Designing a minibinder against a Flavobacterium DUF4833 protein

The target, a DUF4833 domain-containing protein from Flavobacterium: MKKIWFLLFVSLSMQAQKGYPTPTITDNHLFYIQHSKNHNTFVYEANFDDSKFDDAEPIKIHRVAYTKGGVKEELTKIQRKLAYGVDVRKLKENHYEFTLVSYPDKKLYLELGPKDKPQVKTVVNGKKMILARMYLSMEESKSIKPKVEYIDFYGIDPETKKEIKERFFMK

The starting binder, 79 residues long: MSLKEDVKILKKIVAVMLDENADPEIAELYEILKKILKGKIKIDEKLLKKLKKKVKKAFEGQGYTVEDLLDMPVFVEEE

Structure prediction before any mutation:
Amino acid sequence: MKKIWFLLFVSLSMQAQKGYPTPTITDNHLFYIQHSKNHNTFVYEANFDDSKFDDAEPIKIHRVAYTKGGVKEELTKIQRKLAYGVDVRKLKENHYEFTLVSYPDKKLYLELGPKDKPQVKTVVNGKKMILARMYLSMEESKSIKPKVEYIDFYGIDPETKKEIKERFFMK
Amino acid sequence: MSLKEDVKILKKIVAVMLDENADPEIAELYEILKKILKGKIKIDEKLLKKLKKKVKKAFEGQGYTVEDLLDMPVFVEEE
């Protein structure tokens, strides 16, 4: 009962932005990133099997190319090295600190949550959340790489179990 | 975005392309971008526009698409 309610609640909240699909949620799903330039989605999954993360690569990432009808693709080398790849530091057994390679000041924490299910925790605007989605609002610049104006962080408050959204403005 | 910040971004892209393919034209472009950041070549709007065109052409010549660029955000952080 409560499990089904949480899944439906999170899914409905993430669909609040018109036209953005929700990617398939697997047992090792962590969170996904979308942006304002198109519907392509970057899906982060735990590399977790037999109750243990792979210490060498605890997070796997793929692109869902909705501009191509939803094809799952590996990240290009440039995307992995300069944008959506991760830098990971092990803290202790089944606990890692990581960042996006493009956003090293934002610390994210990979851990086991309820029922030993992988999850990512972070703090946005002083509020703790179990991260579900990041939406990047990018400028309309004709730059080679679009600048992010703000990030909407979507997740669940770990204490209240309620859905939360926090907008963080880049400078 | 400042002219020098744009040059830094271009250099990062070119470095990855050069690591994938040791193309002499890409290597020359990388050296020009390095000299600009060291202050050996003066950067202005005209030169930056020319460099952006060259990097974009090299990027597409390696099989990357415009979509691959649009998926690559820049997070600007305060010092």

The site combines a target helix carrying Lys77, Ile78, Lys81 and Leu82, a loop running from Lys142 to Pro146, a polar cluster around His35, Asn38, Asn40 and Arg63, and a hydrophobic patch including Leu100, Tyr103, Leu136 and Val148. The binder lays its first helix against the target's helix and loop, meets the polar cluster with its fourth helix, and extends its tail to the patch. All structures and effects on binding here are estimates from a structure prediction model, not measurements.

1. How would binding shift if the binder took on D6N? It would probably not shift. Neither Asp6 nor Asn6, in the first helix, makes steady contact with the target, so the charge appears to matter little in this pose. The starting binder remains the best design so far.

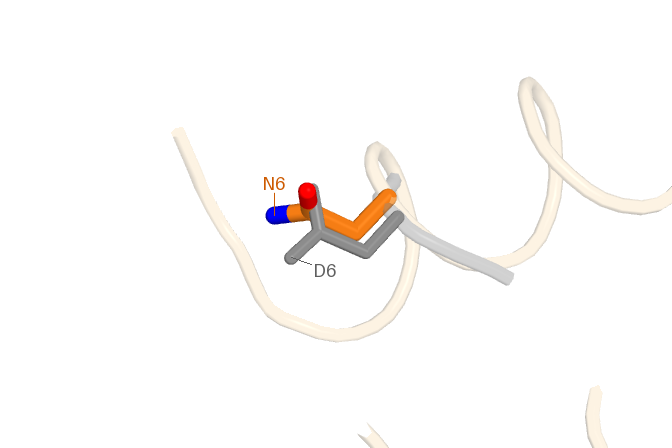
D6N, with no target residue near enough to draw; close-ups show the old side chain in gray, the new in orange and target residues in blue. Each close-up shows one of several predicted models, with close polar atoms joined by dashes; the discussion ignores those that don't recur across predictions.

2. How does L69M alter the interaction? The model leaves it essentially unaltered. In the fourth helix, Leu69 only grazes target Ile144 and Pro146, while the more flexible Met69 settles against Ile144. That hydrophobic contact brings no clear benefit, and leucine stays.

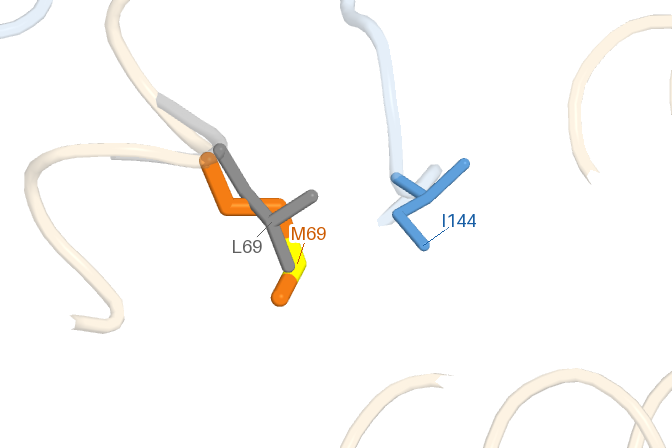
L69M beside target Ile144.

3. Does L10F/F75L weaken or strengthen binding? Neither; predicted binding is steady. Phe10 rests on target Ile144 as Leu10 did. In the tail, Leu75 keeps target Ser102, Tyr103, Leu136 and Val148 but lacks the phenyl ring's reach to Leu100, Ile151 and Met170. Both positions stay hydrophobic, which may explain the tolerance, although opposing effects could cancel. Neither substitution is kept.

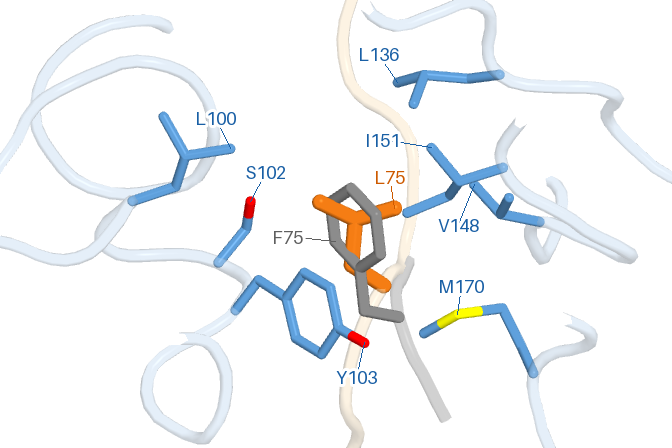
F75L among target Leu100, Tyr103, Leu136, Val148, Ile151 and Met170.

4. Does E77Y compromise binding? No, binding is predicted to be intact. The binder's Glu77, near the end of the tail, has no stable partner. Tyrosine finds target Met170, but this peripheral contact seems to add little, and the mutant is set aside.

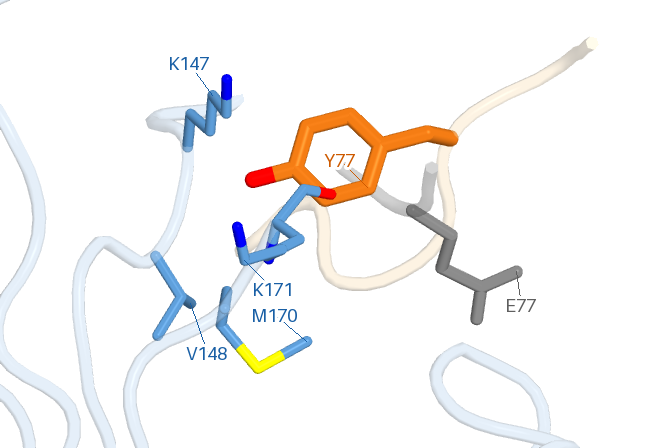
E77Y near target Lys147, Val148, Met170 and Lys171, with the old binder laid onto the new pose.

5. Does E77F cost us anything in binding? No, computed binding holds. Phe77 makes no lasting contact yet fares like tyrosine, supporting the idea that touching target Met170 is worth little. Glutamate stays.

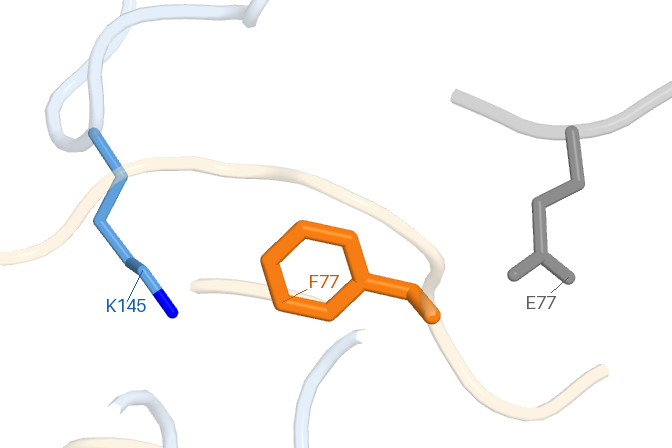
E77F near target Lys145, with the old binder superimposed on the new pose.

6. How would binding shift with M17V/L70W? It would probably stay level. In the first helix, Val17 packs against target Ile78, which Met17 only brushed. In the fourth, Trp70 replaces a loosely engaged leucine and leans on target Ile144. Meanwhile, binder Asp19 loses its salt bridge to target Lys81, and binder Asp71 loses target His35 and Phe42. Gains and losses may offset each other, and the pair is dropped.

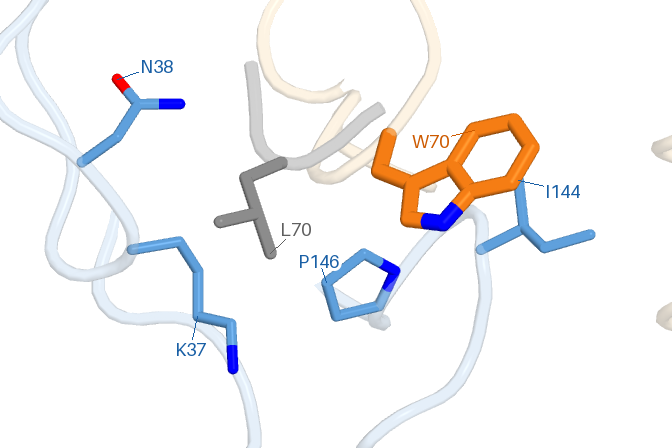
L70W near target Lys37, Asn38, Ile144 and Pro146.

7. What does E77L do to the interaction? It leaves the modelled interaction about as strong. Leu77 finds no steady partner either, so this position seems permissive in the starting binder. The substitution is not adopted.

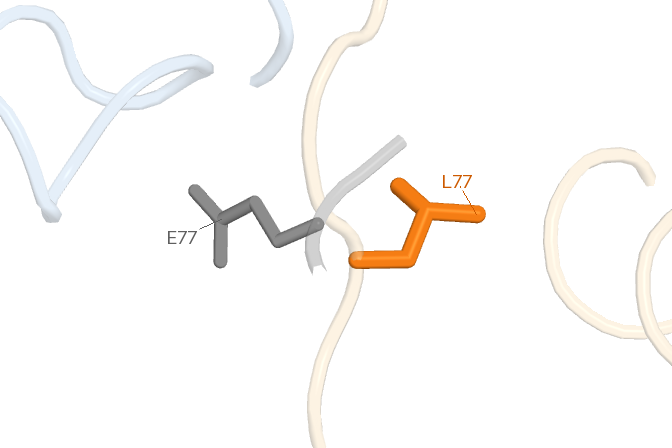
E77L, with the old binder laid onto the new pose and no target residue close enough to draw.

8. Does L70I weaken or strengthen binding? Neither, by prediction. Ile70 packs against target Lys37, which leucine merely skimmed, and binder Asp68 gains a hydrogen bond to target Gln79. These additions yield no clear advantage, so the starting binder is still the best design so far.

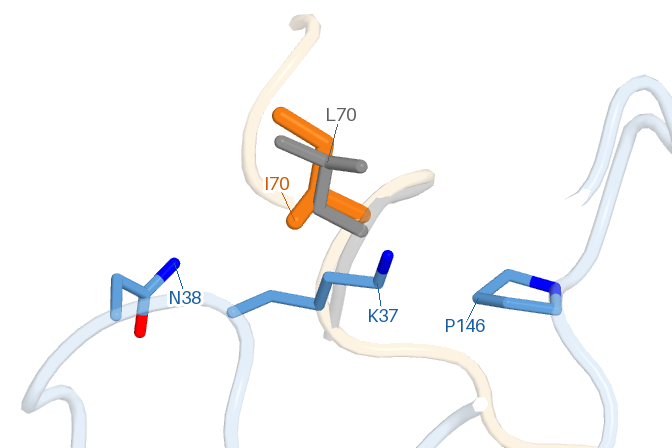
L70I beside target Lys37, Asn38 and Pro146.

9. Does M72A compromise binding? It doesn't; it is predicted to strengthen it. Met72, at the start of the tail, lies against target Ile78, Leu82, Ala83 and Lys145. Alanine gives up that packing, touches target Gln79 and forms a backbone hydrogen bond to Lys145, while binder Pro73 gains target Pro146. A small side chain plausibly lets the main chain sit closer to the target loop. This mutant becomes the best design so far.

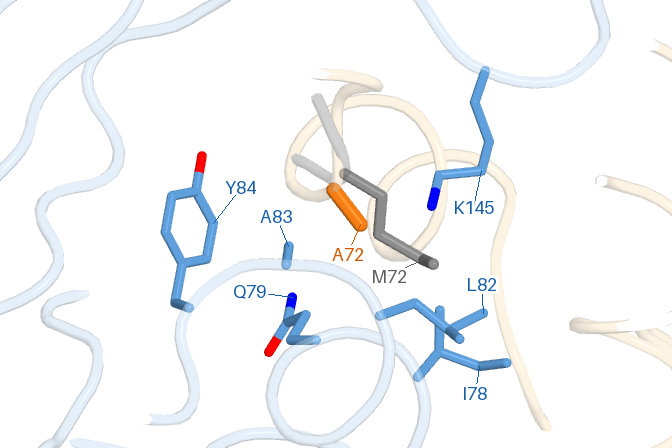
M72A among target Ile78, Gln79, Leu82, Ala83, Tyr84 and Lys145.

10. Does A72L cost us anything? Yes, some predicted binding is lost. Leucine restores packing with target Ile78, but the backbone hydrogen bond to Lys145 disappears, and binder Pro73 loses target Pro146 and Val148. Since both methionine and leucine trail alanine, bulk here probably interferes with seating the tail. Ala72 stays.

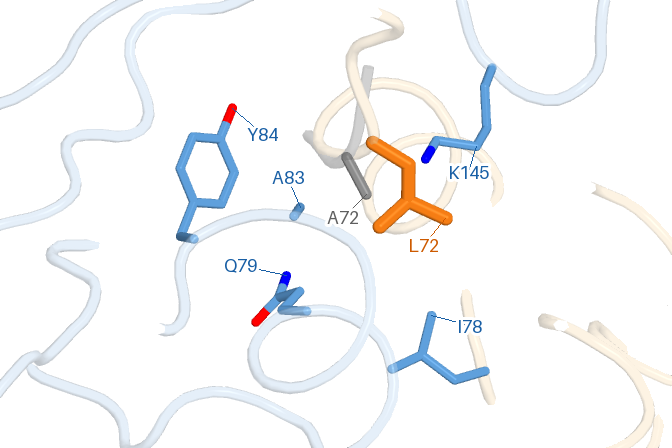
A72L among target Ile78, Gln79, Ala83, Tyr84 and Lys145.

11. How would binding shift if the Ala72 binder took on D6N? It would probably strengthen. In this design, unlike the starting one, Asp6 hydrogen-bonds to target Ser143. Asn6 also does so and packs against the serine, as binder Met1 now does too. A neutral amide may suit close approach better than a carboxylate, which is costlier to strip of water. The substitution that did nothing in mutant 1 now has a partner, and it is carried forward.

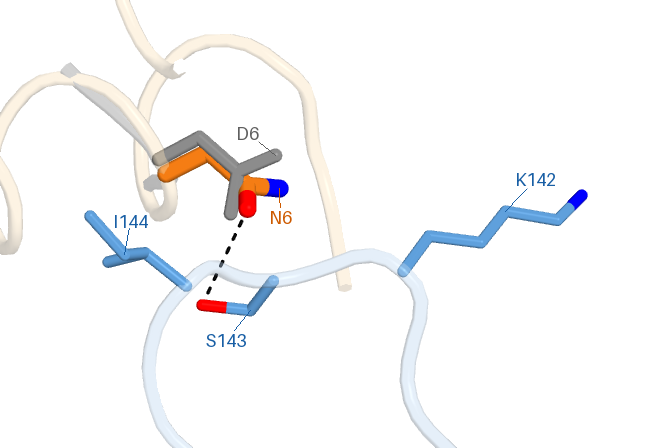
D6N beside target Lys142, Ser143 and Ile144.

12. How does L10R alter the interaction? The predicted interaction is greatly diminished. Leu10 packs against target Ile144, whereas with arginine the model cannot place the binder reliably, so there are no new contacts to read. A charge probably suits this hydrophobic spot poorly, especially near target Lys145. Leucine is retained.

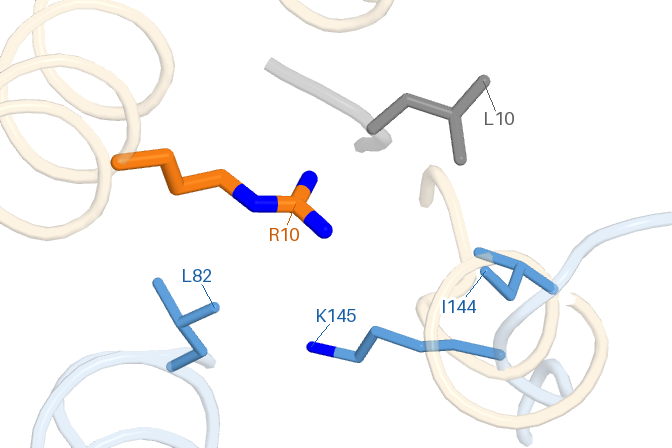
L10R near target Leu82, Ile144 and Lys145, with the mutant laid onto the earlier design's pose.

13. Does M1F weaken or strengthen binding? It weakens it sharply in the model. At the binder's N-terminus, Phe1 touches target Ser143 and Lys147 just as Met1 does, and farther away binder Phe75 loses target Tyr84. These contacts do not explain so large a drop. Met1 stays.

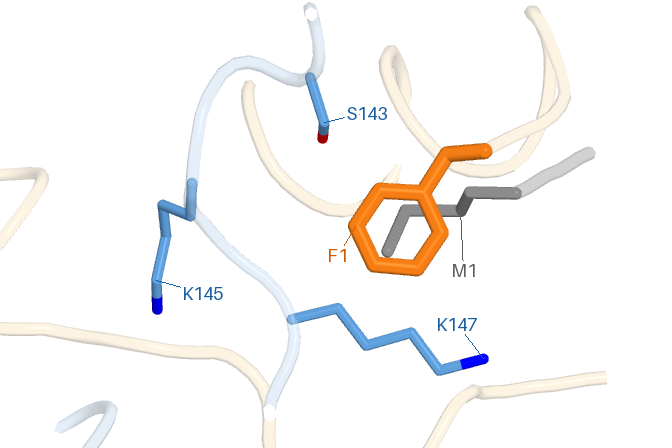
M1F near target Ser143, Lys145 and Lys147.

14. Does V66Q/A72S compromise binding? It doesn't; binding is expected to strengthen. Position 66, in the fourth helix, has no steady target contact as valine or glutamine. Ser72 loses alanine's contact with target Gln79 but preserves the backbone hydrogen bond to Lys145, consistent with a preference for small residues. The contacts reveal no source for the gain, and neither substitution can be credited alone. Both enter the best design so far.

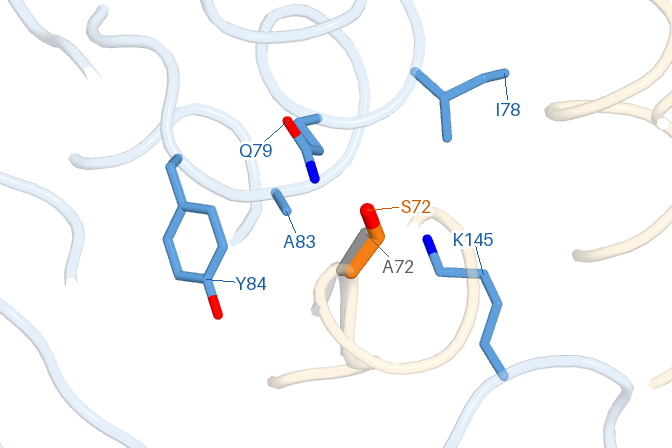
A72S among target Ile78, Gln79, Ala83, Tyr84 and Lys145.

15. Does F59Q cost us anything? Yes, much of the predicted binding is lost. Phe59, in the third helix, covers target Ile78, which glutamine hardly reaches. A new salt bridge between binder Asp19 and target Lys77 does not compensate. The ring probably supplies hydrophobic cover that an amide cannot, and may also support the binder's own core. Phe59 is kept.

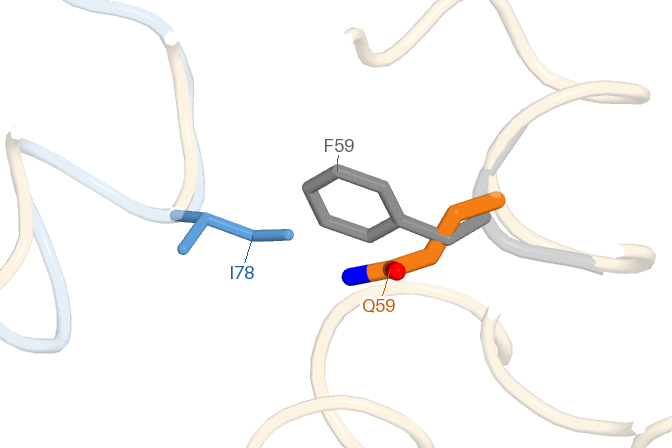
F59Q beside target Ile78.

16. How would binding shift with D19E/E77D? It would likely weaken. Glu19, in the first helix, maintains the salt bridge to target Lys81. In the tail, Asp77 forms a salt bridge with target Lys147, which Glu77 by now packs against. These apparently favorable contacts leave the decline unexplained, and either substitution could be responsible. Both are discarded.

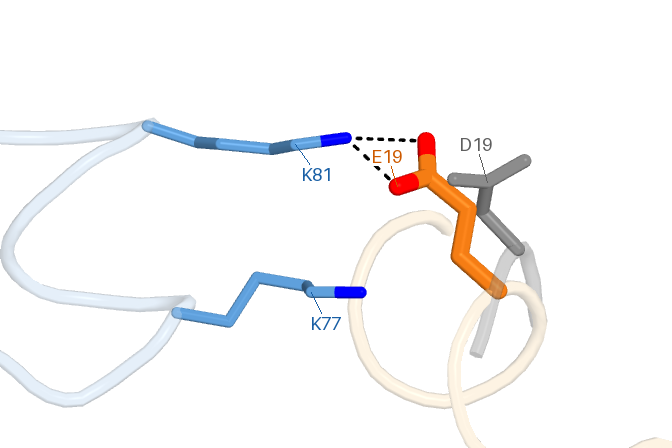
D19E near target Lys77 and Lys81.

17. What does K56P/L69F do to the interaction? It severely diminishes the computed interaction. Binder Lys56 and Leu69 both pack against target Ile144. Pro56 loses that contact, while Phe69 keeps it and adds target Ile78. Binder Val55 also loses Ile144, Phe59 loses Ile78, and Lys52 loses its hydrogen bond to target Lys142. Proline may distort the third helix, or the new ring may crowd it; the pair cannot distinguish these causes. Neither is adopted.

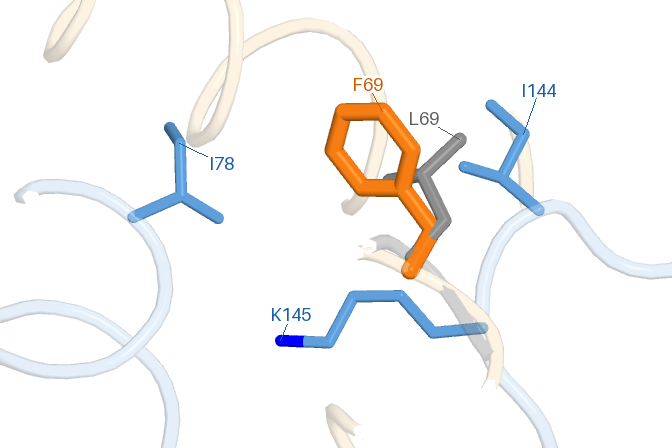
L69F near target Ile78, Ile144 and Lys145.

18. Does E77W weaken or strengthen binding? It is predicted to weaken it greatly. Trp77 packs against target Lys147 as Glu77 does, so the contacts alone give no explanation. Losing the negative charge beside that lysine may matter, or the indole may be too large. The uncharged replacements tolerated earlier were made when this position had no steady partner. Glu77 stays.

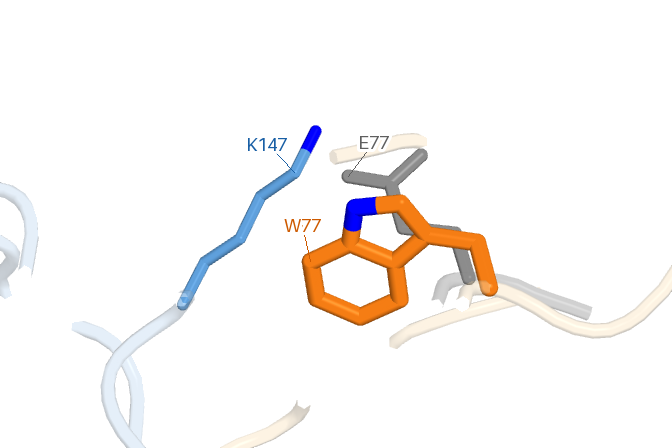
E77W beside target Lys147.

The best design overall is mutant 14, which carries D6N/V66Q/M72S and is predicted to bind far better than the starting binder: MSLKENVKILKKIVAVMLDENADPEIAELYEILKKILKGKIKIDEKLLKKLKKKVKKAFEGQGYTQEDLLDSPVFVEEE

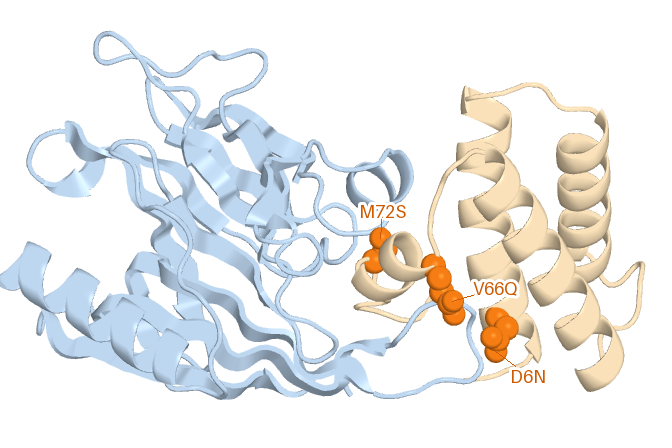
The final complex, with the target in pale blue, the binder in pale orange and side chains that differ from the start as orange spheres.

The predictions favor hydrophobic cover for target Ile78 and Ile144, supplied notably by binder Phe59 and Leu10, with Val16 against the target helix. They also favor a small residue at binder position 72, alanine or serine, whose backbone can hydrogen-bond to target Lys145. With that in place, asparagine at position 6 suits target Ser143 better than aspartate.

Other modelled anchors persist, although they were not tested individually. Binder Glu67, Asp68 and Asp71 engage the target's polar cluster, and Asp19 and Glu20 pair with target Lys81 and Lys77. Binder Val74 makes backbone hydrogen bonds with target Pro146 and Val148, while Phe75 fills the hydrophobic patch.

The predictions argue against arginine at binder position 10, glutamine at 59, bulk at 72, phenylalanine at 1 and, once the tail meets target Lys147, tryptophan at 77. K56P/L69F and D19E/E77D are disfavored as pairs. Extra contacts at the edge of the site earn little, and a substitution's predicted value can depend on the rest of the binder.